# Side-chain replacements in a nanobody against MepB

The target was the MepB protein from Bacillales.

Target sequence: MKDFYRTLSFMNETIYRPIGLLIGNIQAEEQNAKYKAGTFQLSHKTIRFRVANNTPNKIGQFVAVWKKDDENKNRPYTYDEALDLLVVTVFKNRYEYGQFIFPKDILLKNNLLKTDSTEGKMGFRVYPEWDRPESSQGLKTQKWQLRYFIDMKEKKRTELLKWFGQ

Starting nanobody, numbered sequentially rather than by an antibody scheme: QVQLQESGGGLVQSGGSLRLSCAASRNILIFSIMGWYRQAPGNQRELVASITSEGSAYYVDSVKGRFTISRDIAENTVYLQMNSLNPEDTAVYYCKGALTRSGSLTAYWGKGTQVTVSS

Modelled complex:
């Protein structure tokens, strides 16, 4: 998908290269292509990448995180299939954006990955700091998600390094 | 079919050493990155050390200077030499390899090997 490569090139030039993170092994994913899906290596971390989308009449943005099973049906990723980080990009507008940086164990803790004891999910809502959810469940979800959120303003981009040990 | 099998775990006294092996069913150079992770009871699985296909190694701070990742390409094996072990190193150790499959970077895991460090 060309949109994935275009988006990733923008991220590399505005975030990764300036802060010294090395991108490699870039693969666009056909599954979830509406969300500019792909995978890559970023220094010593393996990354699953998405861009969330607005949906009509709902606060927050939606992202799909499913794969096909052997019977060609959609299912959640398992804990073992999860890469080191799920990175979900959210745009406020054409040039202003943030990223959620979710370690796999945080995804597990929040029932987003399948195990023997958790169902996982094939998609979920993210609430960047500029969204104002009104329901108690939305506020609760935003509260934990914002711990993993970086508004990609120039001053804050280096906060990403905490996930990479420099 | 890609398979990874760990061995070399066991019980060791504090201050002792162990060498873990991860045998791959395929040439290990097909993996863009291979690594060792560990999981103690009640904790999350965490990276310990990794090595890229080019041979560049990375270590988390808690093991630097004590652990060494290496490989034998001819034997399709990745090693973790663990020295100066302490009880906090007690965990199941897992081998991971990542390679591109079906248009996606895909992780493969071994079954794990138990390391127990007694005081």

All structures and effects on binding were computed, and none was checked by experiment.

## Round 1: L105D

Binder L105, in CDR3, packed against target T39, F40 and T46, and its backbone hydrogen-bonded to T39. The predicted effect of L105D was strongly negative. No reliable binding mode emerged, probably because a short, charged side chain could not replace leucine's nonpolar packing.

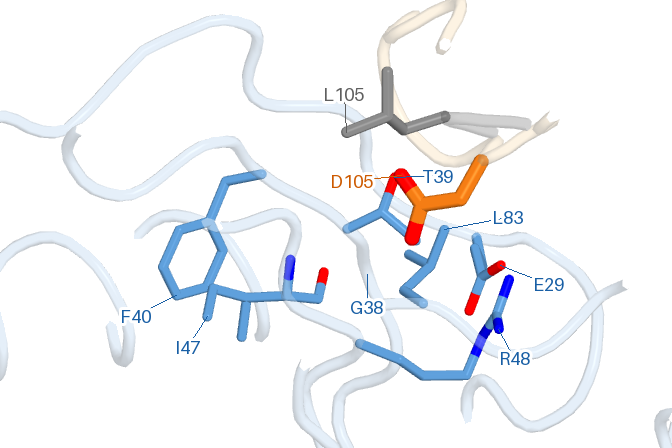
L105D overlaid on the earlier pose near target T39 and F40, with the old side chain gray, the new one orange and target residues blue. In every panel, a dashed line is a polar contact in that particular model; the text follows the consensus of the predictions, so the two can differ.

## Round 2: S50R and A57E

In CDR2, S50 grazed target H44, while A57 made no lasting contact. Together, S50R and A57E were computed to be highly unfavorable. The binder's placement became uncertain. Arginine may have crowded H44, but neither replacement was tested alone.

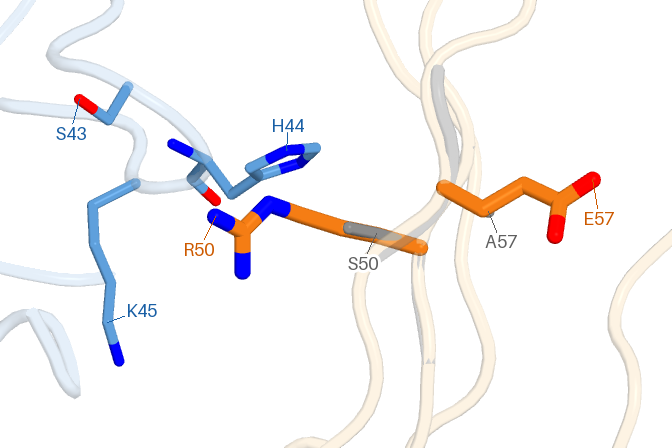
S50R and A57E overlaid on the earlier pose near target S43, H44 and K45.

## Round 3: A98L and T100I

In CDR3, A98 lay at the edge of contact with target T46, and T100 hydrogen-bonded to target N25 and packed against Q27. The double replacement was far inferior by the score and gave no dependable pose. Isoleucine lacks threonine's hydroxyl, and leucine may have been too large; either could have been responsible.

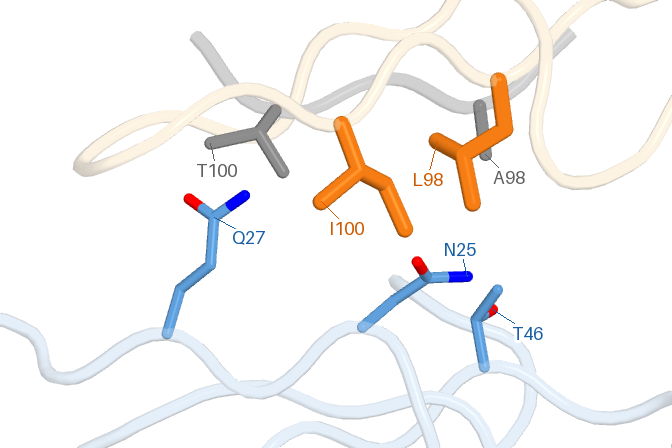
A98L and T100I with target N25, Q27 and T46.

## Round 4: I33Q and A98Q

I33, in CDR1, rested against target Q41 and H44, while A98 brushed target T46. Glutamine at both positions was predicted to destabilize the complex severely. The arrangement could not be modeled with confidence, perhaps because long polar side chains suited one or both sites poorly.

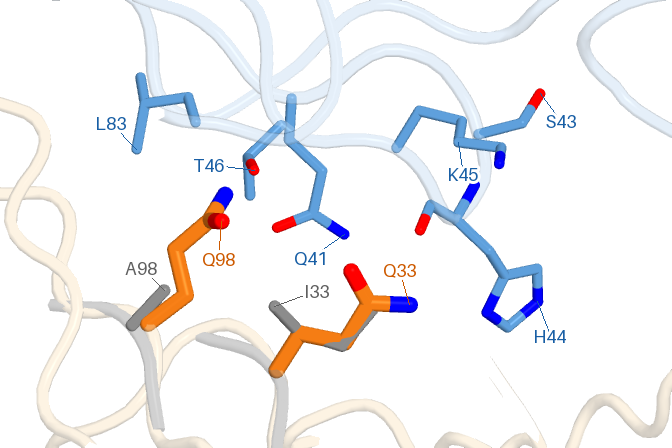
I33Q and A98Q overlaid on the earlier pose near target Q41, H44 and T46.

## Round 5: I33V, E54D and A107P

Before these replacements, I33 contacted target Q41 and H44, E54 in CDR2 had no steady partner, and A107 in CDR3 skimmed target D80 and L83. The combination was expected to enhance affinity and became the best design so far. V33 kept only the Q41 contact, D54 remained unengaged, and P107 packed against target E81 and L83. Proline's ring may have added packing and stiffened the loop, although its contribution was not isolated.

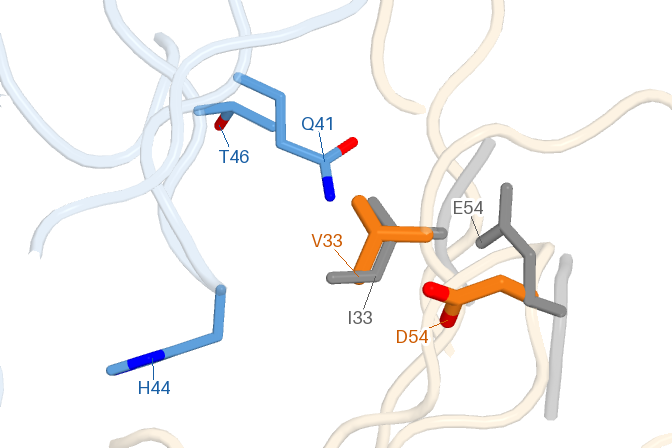
I33V and E54D with target Q41, H44 and T46.

## Round 6: A98V

Binder A98 still made only marginal contact with target T46. A98V was computed to be favorable and was carried forward. Valine packed against T46, while V33 lost its contact with target Q41. A compact, branched side chain apparently filled space that alanine had left open.

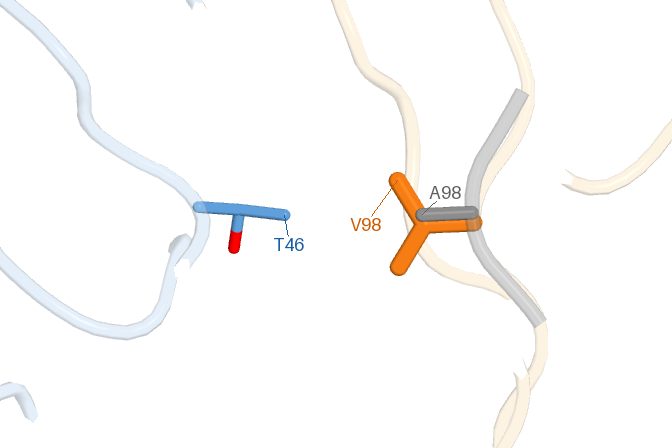
A98V beside target T46.

## Round 7: L105Y

Binder L105 now touched target L83 as well as T39, F40 and T46. L105Y was expected to reduce affinity sharply, and no credible pose was found. Since aspartate had also fared badly here, the site appeared to favor both leucine's size and its nonpolar character.

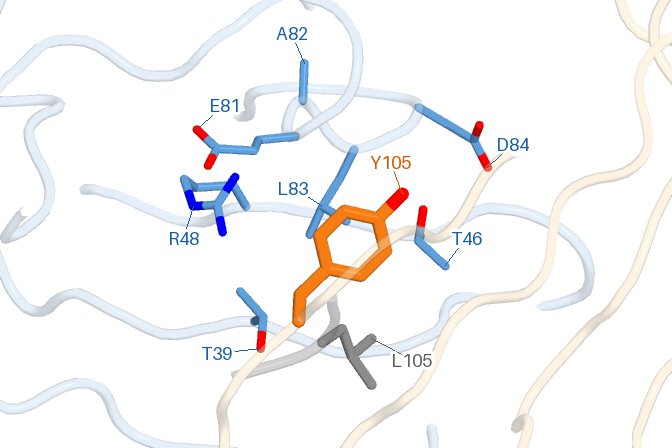
L105Y overlaid on the earlier pose near target T39, T46 and L83.

## Round 8: L29G, V98A and P107A

L29, in CDR1, had no consistent target contact; V98 packed against target T46, and P107 against E81 and L83. The three replacements were inferior by the score to the best design so far. Both alanines made only faint contacts, and G29 stayed unengaged. V33 regained target Q41, but L105 lost L83. Thinner CDR3 packing plausibly explained the decline, although glycine might also have loosened CDR1.

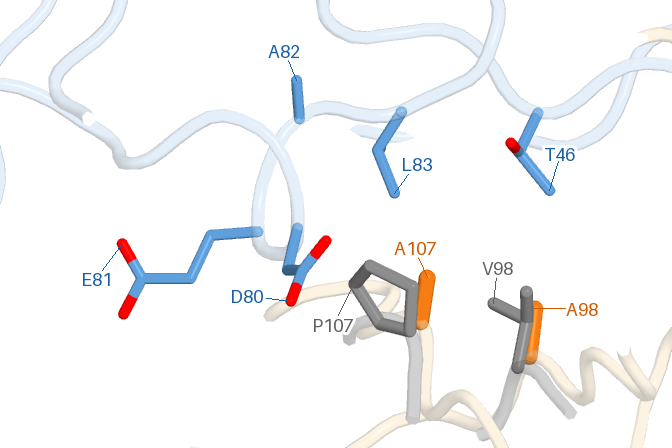
V98A and P107A with target T46, E81 and L83.

## Round 9: V98A, S102D and P107A

The same alanine replacements, at the residues contacting target T46, E81 and L83, were combined with S102D at a CDR3 position without a steady partner. The predicted effect was markedly negative, and the pose was unresolved. The steeper decline than in round 8 suggested a cost from aspartate, though the variants also differed at position 29. The contacts offered no explanation.

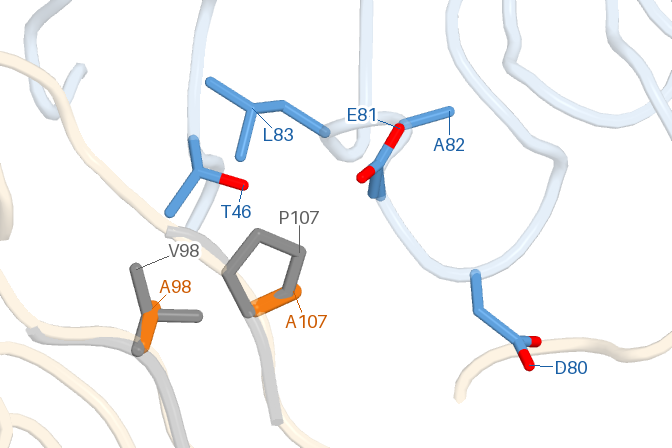
V98A and P107A with target T46, D80, E81 and L83.

## Round 10: S104W

S104, in CDR3, lay against target E29. Tryptophan at this position was predicted to destabilize the complex greatly. No trustworthy binding mode remained, suggesting that the large indole ring did not fit where serine had.

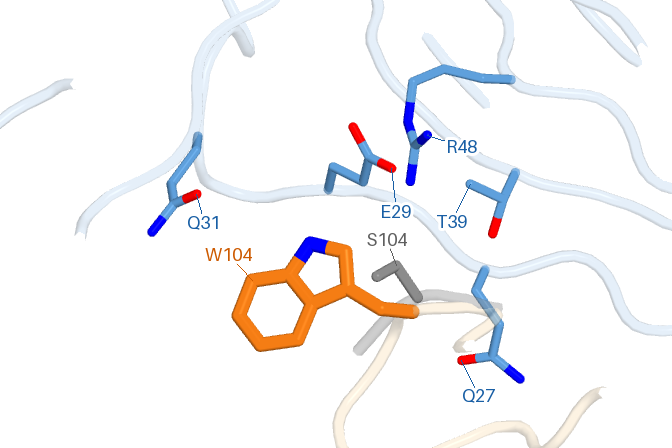
S104W with target Q27, E29 and R48.

## Round 11: Y58N, S104T and L105F

Y58, in CDR2, packed against target H44, S104 against target E29, and L105 against target T39, F40, T46 and L83. Replacing all three was computed to be very unfavorable and left the pose in doubt. The result was consistent with position 105 rejecting aromatic rings, but the other replacements could have contributed.

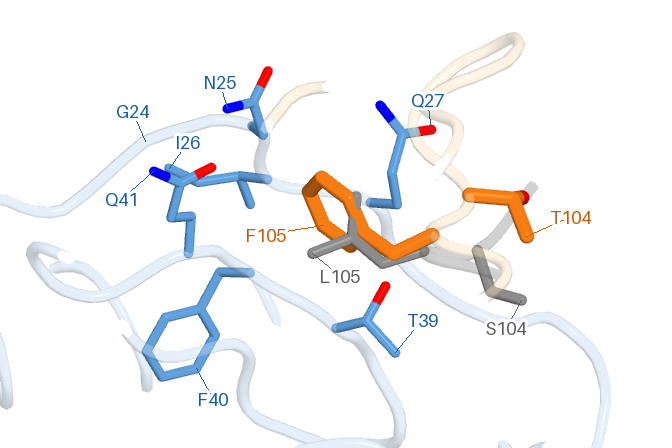
S104T and L105F overlaid on the earlier pose near target Q27, T39 and F40.

## Round 12: T100S

Binder T100 packed against target Q27. T100S was expected to reduce affinity. Serine only grazed target N25 and Q27, implying that threonine's methyl group supplied useful packing.

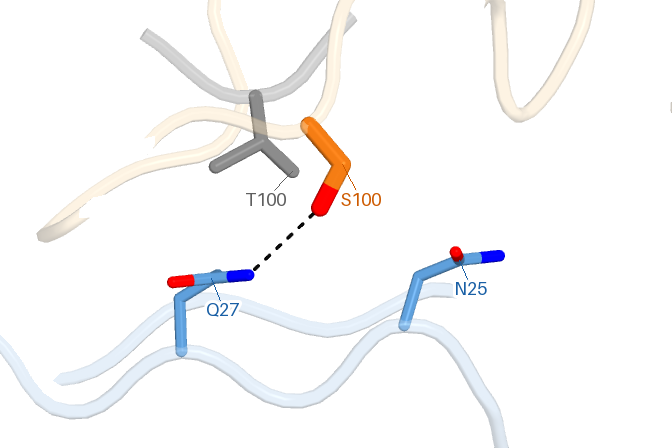
T100S beside target N25 and Q27.

## Round 13: S32D, V98E and S104Q

S32, in CDR1, hydrogen-bonded to target Q41, while V98 and S104 contacted target T46 and E29, respectively. The predicted effect of the three replacements was negative. The binder adopted a different pose, with D32 against target Y5 and R6, E98 loosely near S9 and N12, and Q104 skimming I23 through I26. The added charge or bulk may have disfavored the original site.

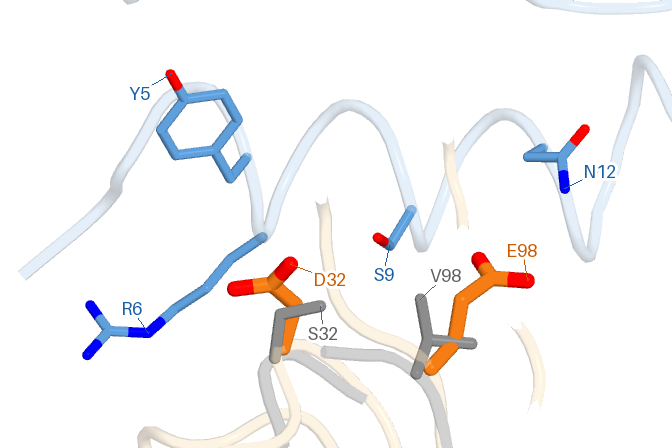
S32D and V98E near target Y5, R6, S9 and N12, with the old binder overlaid on the new pose.

## Round 14: Y58W, S104R and P107T

Binder Y58 contacted target H44, S104 met target E29, and P107 packed against target E81 and L83. This variant was far inferior by the score and could not be placed reliably. Arginine might have paired with E29, but its bulk, the larger ring at 58 or the loss of proline may have outweighed any benefit.

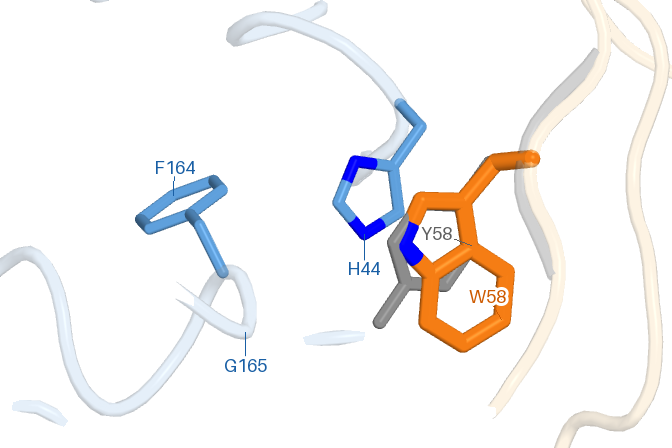
Y58W overlaid on the earlier pose near target H44, F164 and G165.

## Round 15: Y58R and K96R

Y58 rested on target H44, and K96, in CDR3, formed a salt bridge with target D84. The two arginines were predicted to stabilize the complex substantially and were retained. R58 kept the H44 packing and added hydrogen bonds to target S43 and the F164 backbone. R96 preserved the salt bridge, despite lying near the like-charged target K104.

Elsewhere, binder S50 hydrogen-bonded to target H44, S32 gained a backbone hydrogen bond to target Q41, and V33 regained Q41, while framework Y37 lost its hydrogen bond to target D84. The reach of R58 offered a plausible explanation, but the two replacements were not separated.

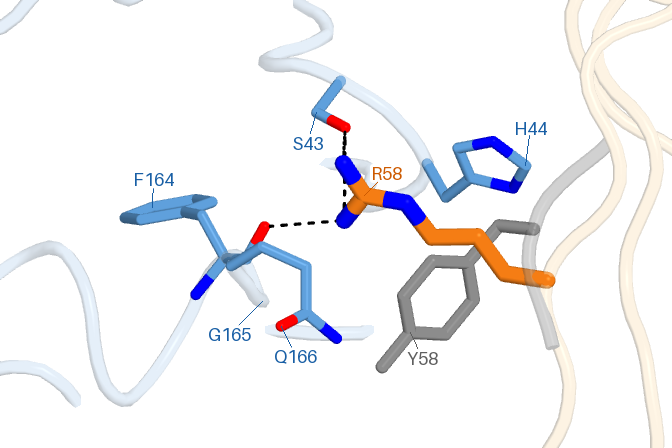
Y58R with target S43, H44 and F164.

## The resulting design

The best design overall carried I33V, E54D, Y58R, K96R, A98V and A107P. It was far superior to the start by the score, with a confidently modeled interface.

Final sequence: QVQLQESGGGLVQSGGSLRLSCAASRNILIFSVMGWYRQAPGNQRELVASITSDGSARYVDSVKGRFTISRDIAENTVYLQMNSLNPEDTAVYYCRGVLTRSGSLTPYWGKGTQVTVSS

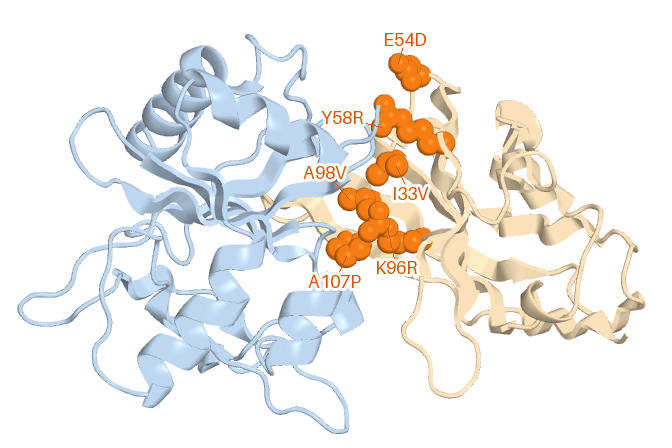
The final complex, with the target pale blue, the binder pale orange and the replaced side chains as orange spheres.

## What the predictions favor against MepB

The predictions favored compact CDR3 side chains against the target's strands and neighboring residues. Single replacements supported leucine at binder position 105 against target T39, F40, T46 and L83, valine at 98 against T46, threonine at 100 against Q27, and serine at 104 beside E29. Evidence from combinations supported proline at 107 against target E81 and L83, and arginines at 58, reaching target S43, H44 and F164, and at 96, pairing with D84.

In the final model, binder S32 and V33 engaged target Q41, and binder S50, T52 and S56 met target H44. Framework R45 and W109 held target D80, and framework Q44 touched target D105, although these framework positions were never varied.

The predictions argued against aspartate or tyrosine at binder position 105, tryptophan at 104 and trimming 100 to serine. Side chains larger than valine at 98, and arginine at 50, also appeared unfavorable, but only in combination with other replacements.